Shaping a nanobody against an IS200-like transposase domain

The site on this target, a transposase IS200-like domain-containing protein from the Bacteroidota/Chlorobiota group, mixes greasy side chains with polar and charged ones across strands, helices and loops. A binder has to cover the greasy groups without cutting the polar ones off from hydrogen-bonding partners. Every structure and effect on binding described here came from a model's predictions, and none was measured.

Target sequence: MPDINFDYHPQFFTATILNWQKLLIEDDFKDIIIDSLLYLKKEGSIVIYAFVIMPNHLHLIWQIQDGYKRGSIQLRFLKYTAQKMKFRLIDTQDTRLNKFKVNSTDREYQFWERNSLSVDLWTPTVLVQKLDYIHSNPLQDKWQLAELPEQYKYSSANFYETGIDSFGLLTHHSGN

Starting nanobody: EVQLVESGGGLVQAGGSLRLSCVASGITISFDQLAWYRQPPGNERDWVATIALDATKYADSVKGRFTVSRDNAKNTLYLQMNSLEPEDTATYYCWDLDQEIWGQGTLVTVSS

Modelled complex:
Amino acid sequence: MPDINFDYHPQFFTATILNWQKLLIEDDFKDIIIDSLLYLKKEGSIVIYAFVIMPNHLHLIWQIQDGYKRGSIQLRFLKYTAQKMKFRLIDTQDTRLNKFKVNSTDREYQFWERNSLSVDLWTPTVLVQKLDYIHSNPLQDKWQLAELPEQYKYSSANFYETGIDSFGLLTHHSGN
Amino acid sequence: EVQLVESGGGLVQAGGSLRLSCVASGITISFDQLAWYRQPPGNERDWVATIALDATKYADSVKGRFTVSRDNAKNTLYLQMNSLEPEDTATYYCWDLDQEIWGQGTLVTVSS
């Protein structure tokens, strides 16, 4: 194990919408995710190497910065995005809100599956594998959201292909 | 041609143990994020455990009783279930997050 401080190693993070609902199919909801990532980046708590936002889930390759804890950052991200998705559905009187109502003592609604996990990427080989996986998600037969990885707007693929970072989120994993 | 096949389910008395297996074919699972889910009779599918590389995470209801593991040489995901309770009765599914495929499920029944 090359690094004893797991909070500061690059991590692969996946979050899934409750019951795999396709809430993120609309760009307004994907933009909630983008806005939360931009906030954390501006705060200096994360560096983001890669992402993809799919209709029902997202993947990140990110690195928690010194002075912050992975669990705290993940919790803040999930809570903030859930609150914004809830308010968006309320504000538009969207009946999909009912799909997220839960029987819980501490909350009325839940937007994320509890299965989220951050996984340390110990080697460049594993990091590149996950990068390639993330960028190919929109091309999967069941999604077919793009013909080439760089054509999908809500993905870091175009940054790695052309250097263009449309959302201002990204840092190259190699430091270049 | 890519598939996951669960096995090891059955009838067990409360307090007992079972080991579930999920054998993958058509893919190598060494770097995939894998999970166990369960569907109690008449209910929605609930998350149980996730494994990715060397990290694991468990639902609160099974923490300390269940252990997820993987044998890369056998291309197999495992769920060791100890101290089983009647509430653990469900069809258990493996899920490969990277391939986005489910197994067929294996039924576990825990009798009091």

Residues are numbered sequentially along each chain, without an antibody numbering scheme. Each candidate was made from the best design so far, called the parent, and compared with it. Substitutions always refer to the nanobody.

The first candidate carried A55G in CDR2. The starting design had no reliable placement on the target, so A55 had no known partners. Computed binding went down, and the placement remained uncertain. Glycine removes a methyl group and loosens the backbone, but no contacts were available to explain the loss.

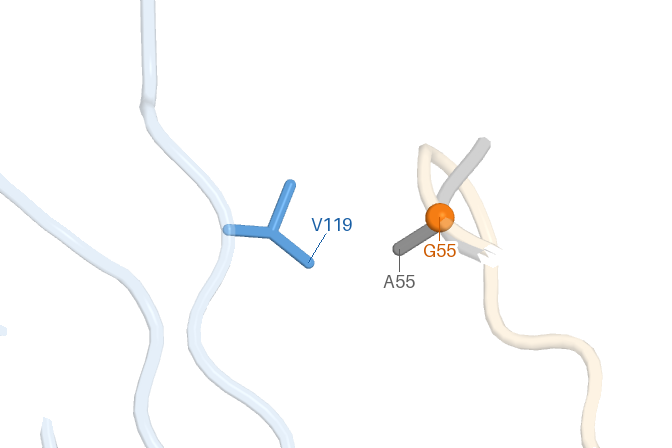
A55G near target V119, with the old binder laid onto the new pose; in close-ups the old side chain is gray, the new one orange and target residues blue. Dashes in these pictures mark polar contacts in a single prediction; a bond that most other predictions lack is treated as absent in the text.

F31Y in CDR1 was paired with D54S in CDR2, again at positions without known contacts. This candidate scored below the parent and was not placed reliably. The added ring hydroxyl and the lost negative charge could not be judged separately.

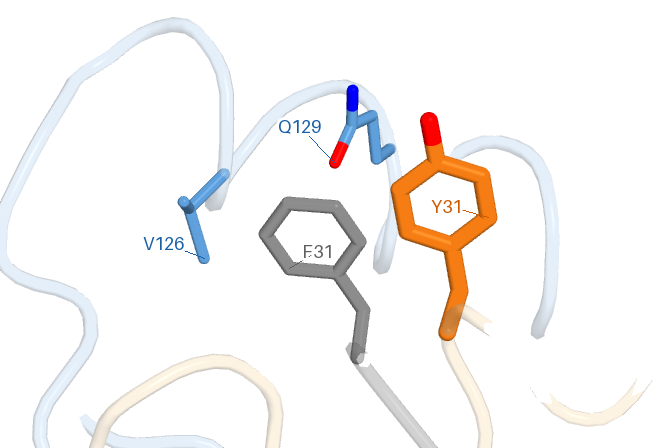
F31Y with target V126 and Q129.

A52V enlarged a small CDR2 side chain whose neighbors on the target were unknown. Computed binding stayed about level, no dependable pose emerged, and the parent was kept.

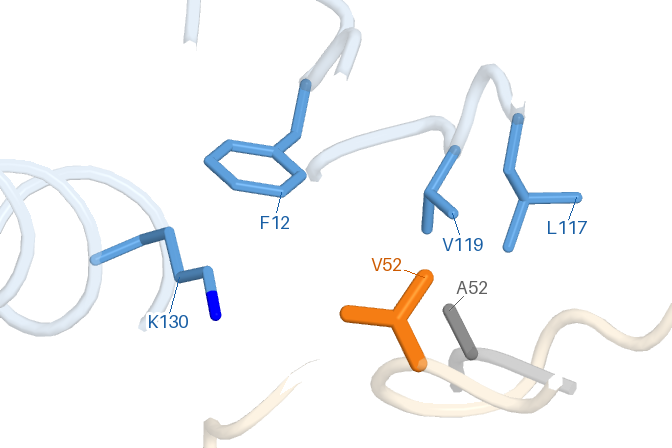
A52V with target F12, L117, V119 and K130.

Q99K put a positive charge in CDR3, replacing a glutamine with no established partner. The result was a poorer predicted binder, whose uncertain placement gave no clue to the cause.

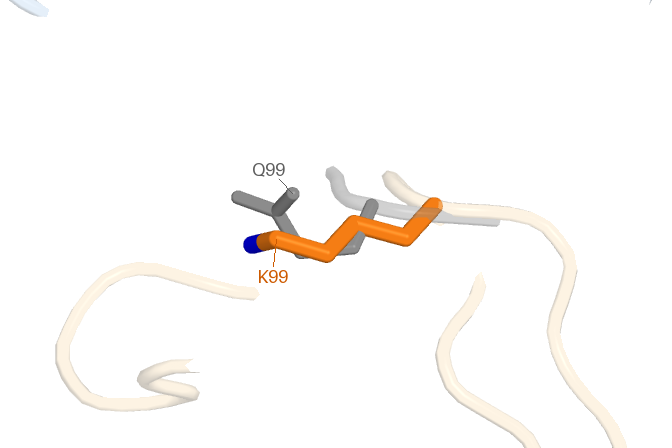
Q99K, with no target residue close enough to be drawn.

Next door, E100S replaced a glutamate, likewise without assigned contacts, with a short neutral side chain. It scored below the parent and remained unplaced. Like Q99K, it made CDR3 less negative, although that was only weak evidence for a charge preference.

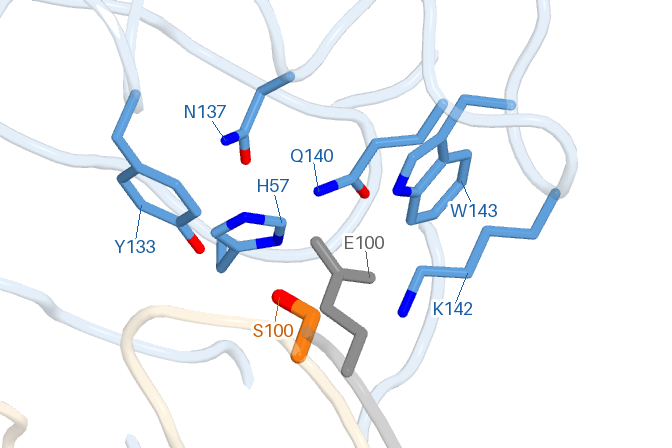
E100S with target H57, Y133, N137, Q140, K142 and W143.

A55Y exchanged the CDR2 alanine, still without known partners, for a large aromatic residue. Computed binding went down and the pose stayed unresolved. Neither shrinking nor enlarging this residue had helped the starting design.

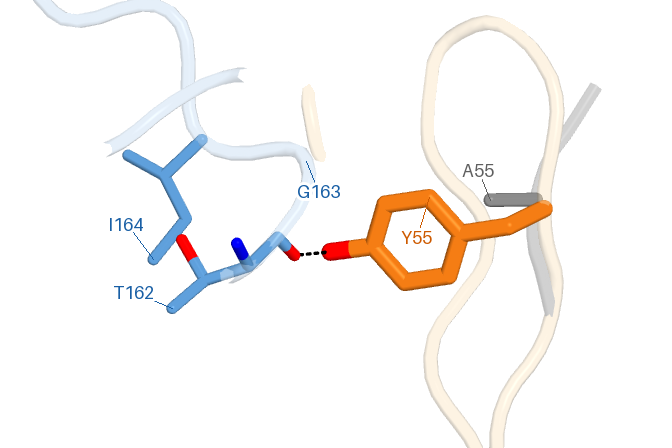
A55Y with target T162, G163 and I164, the old binder laid onto the new pose.

L97Y introduced a ring in CDR3, where the leucine had no defined contacts. The candidate was a poorer predicted binder, with no trustworthy geometry to explain why. The starting design remained the parent.

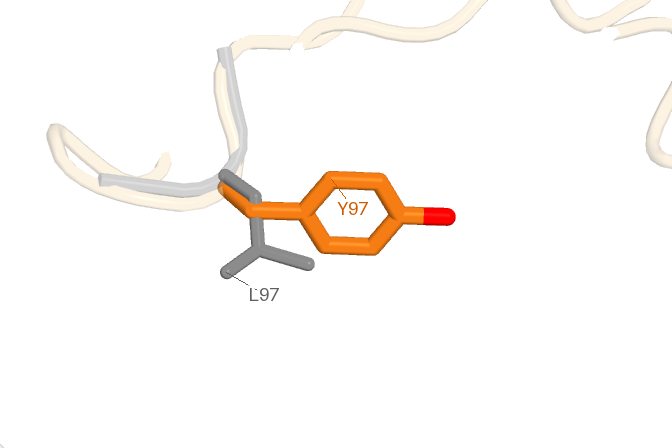
L97Y, with the old binder laid onto the new pose and no target residue close enough to be drawn.

A52V and A55G were then combined, replacing both CDR2 alanines of the unplaced parent. The pair scored above it and became the new parent. The nanobody now had a credible pose, with V52 resting against target F12, L117 and V119 and G55 just grazing the last two. Valine plausibly suited this hydrophobic strand surface, while glycine may have let the loop settle onto it. The gain belonged to the pair, since alone the valine had been neutral and the glycine unfavorable.

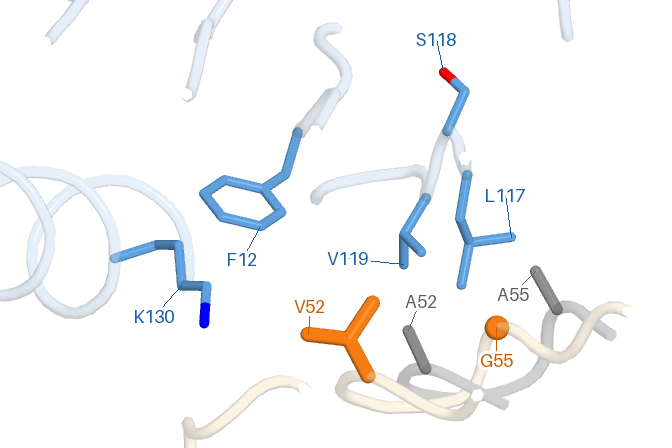
A52V and A55G with target F12, L117, S118, V119 and K130.

D32E lengthened a CDR1 side chain that was hydrogen-bonded to Y133 on a target helix. Computed binding went up, and the substitution was carried forward. E32 kept the hydrogen bond and also lay against the tyrosine. Elsewhere, nanobody L53 gained contact with target K130, and nanobody D98 gained hydrogen bonds to target H57 and N137. The extra methylene probably allowed the same polar link while letting neighboring loops seat more closely.

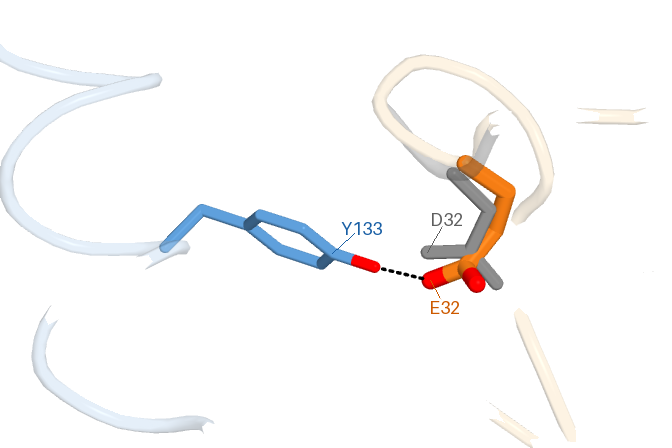
D32E with target Y133.

L97R placed a charge where the CDR3 leucine had rested against T14 and H57 on the target's strands. This candidate scored far below the parent, and the pose became unreliable. A long, charged arginine was probably hard to accommodate where a compact hydrocarbon had fitted.

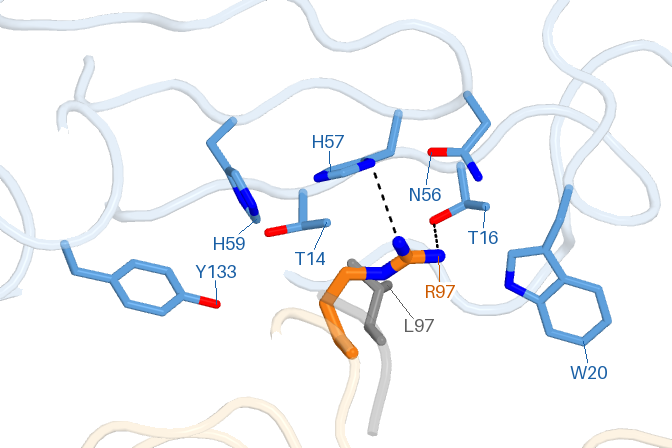
L97R with target T14, T16, W20, N56, H57, H59 and Y133.

F31L replaced a CDR1 phenylalanine that lay along target helix residues Q129, K130 and Y133, with its backbone hydrogen-bonded to K130. The candidate was a far better predicted binder and took over as parent. L31 kept the same partners and the backbone bond, so the contacts alone did not explain the gain. The smaller leucine may have fitted the helix surface more comfortably than a rigid ring.

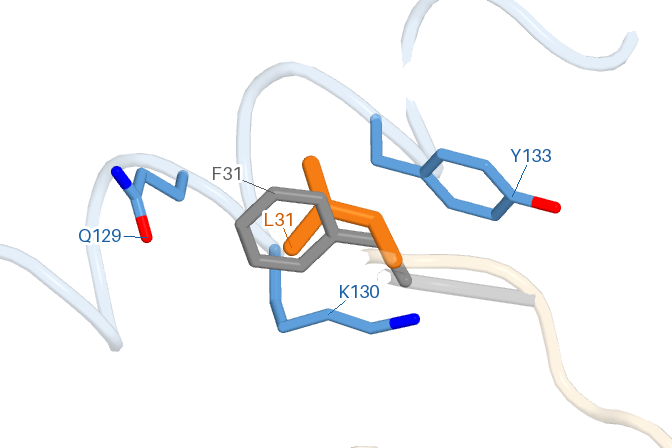
F31L with target Q129, K130 and Y133.

E32N came together with L53F. The glutamate had leaned on and hydrogen-bonded to target Y133, while the CDR2 leucine had touched target V119, V126 and K130. Computed binding went down sharply, and no credible pose remained. Asparagine may have been too short to reproduce the glutamate's fit, or phenylalanine too bulky between strand and helix, but neither was tested alone.

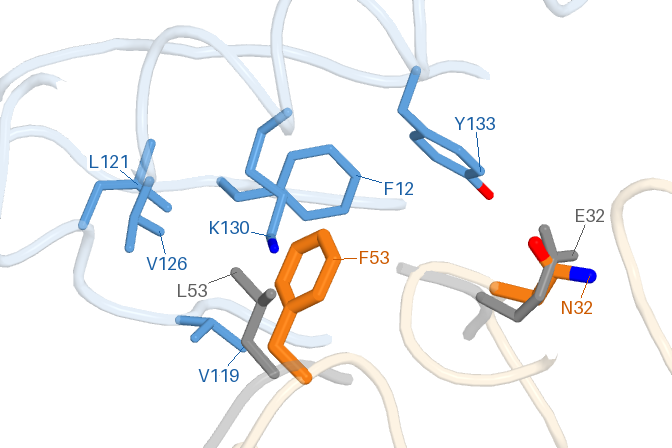
L53F and E32N with target F12, V119, L121, V126, K130 and Y133.

D54Q was paired with L97I. The CDR2 aspartate had only brushed target V119, D120 and W122, and the leucine had sat against target T14 and H57. The pair scored far below the parent. Q54 formed a hydrogen bond to the backbone of target D120, and I97 kept H57 but exchanged T14 for T16. Isoleucine branches closer to the backbone than leucine and may have fitted less well, though either substitution could have caused the loss. A new hydrogen bond was no guarantee of better predicted binding.

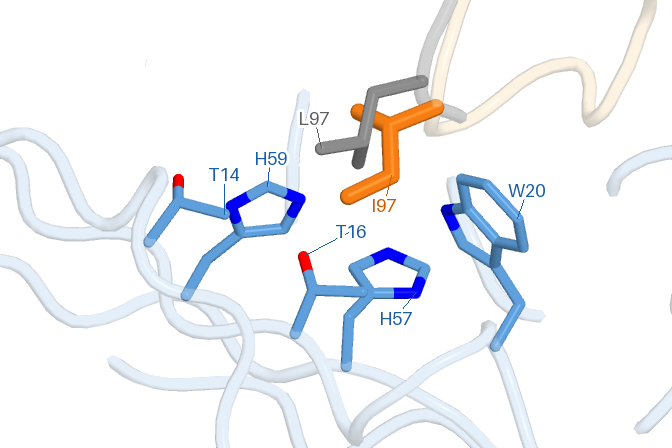
L97I with target T14, T16, W20, H57 and H59.

L53A and L97F changed two leucines, the first in contact with target V119, V126 and K130 and the second with T14 and H57. The result was a far poorer predicted binder that could not be placed with confidence. Alanine may have left a gap and phenylalanine may have crowded the strands, with the share of each unknown.

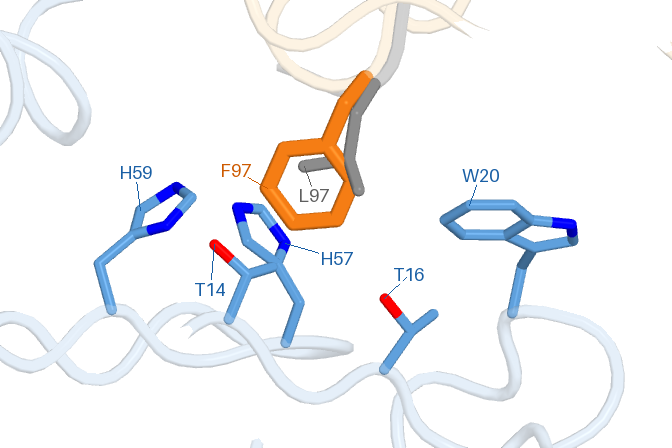
L97F with target T14, T16, W20, H57 and H59, the variant laid onto the earlier design's pose.

L97T and D98Y altered adjacent CDR3 residues. The leucine had covered target T14 and H57, while the aspartate had hydrogen-bonded to target H57, H59, Y133 and N137 and also pressed against Y133. Computed binding went down steeply, and the placement was again uncertain. Tyrosine was unlikely to replace a compact carboxylate in that network, and threonine offered less hydrophobic surface than leucine, but the two effects were not separated.

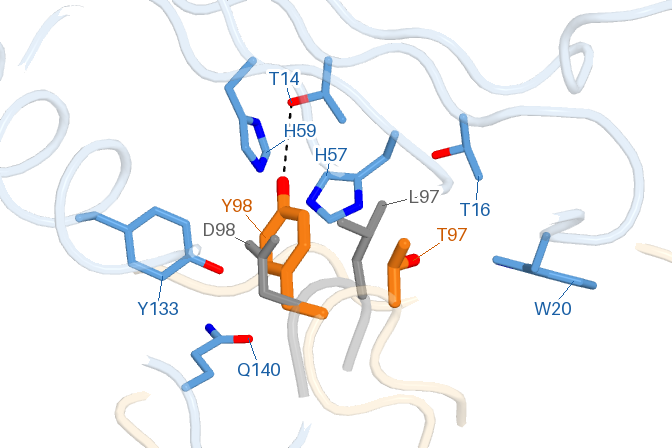
D98Y and L97T with target T14, T16, W20, H57, H59, Y133 and Q140.

The best design overall carried F31L, D32E, A52V and A55G. It scored far above the start and had a confidently predicted interface.

Final nanobody: EVQLVESGGGLVQAGGSLRLSCVASGITISLEQLAWYRQPPGNERDWVATIVLDGTKYADSVKGRFTVSRDNAKNTLYLQMNSLEPEDTATYYCWDLDQEIWGQGTLVTVSS

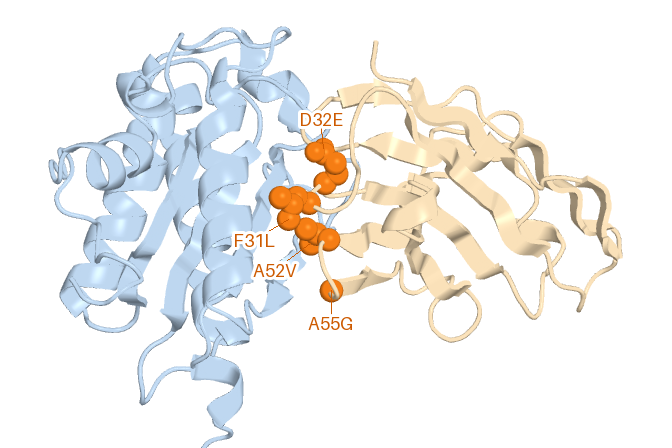
The whole final complex, with the target pale blue, the binder pale orange and side chains that differ from the start as orange spheres.

For this target, the predictions favored medium-sized aliphatic side chains on the hydrophobic surfaces, with acidic groups serving the polar residues nearby. In CDR1 that meant leucine at 31 along the target helix and glutamate at 32 reaching target Y133. In CDR2 it meant valine at 52 on target F12, L117 and V119, accompanied by glycine at 55, with L53 spanning strand and helix. In CDR3, the favored design kept L97 over target T14 and H57, D98 in the polar cluster of target H57, H59, Y133 and N137, and E100 forming a salt bridge with target K142 and a hydrogen bond with N56.

Other nanobody residues supported the modelled interface but were never varied. Q33 hydrogen-bonded to target T14, Y37 and W95 lay against target W20, and T50 touched target L117. Y37, W47 and K57 met target N115, with K57 also hydrogen-bonding to the backbone of target R114 and S116.

The predictions argued most directly against arginine at nanobody position 97 and against keeping phenylalanine at 31. Every candidate that replaced L97 scored below its parent, as did those that replaced L53, D54, D98 or E32, although most of that evidence came from paired substitutions. Added aromatic bulk never appeared in an improved candidate. The modelled site favored small adjustments of length and shape that preserved its hydrogen-bond network.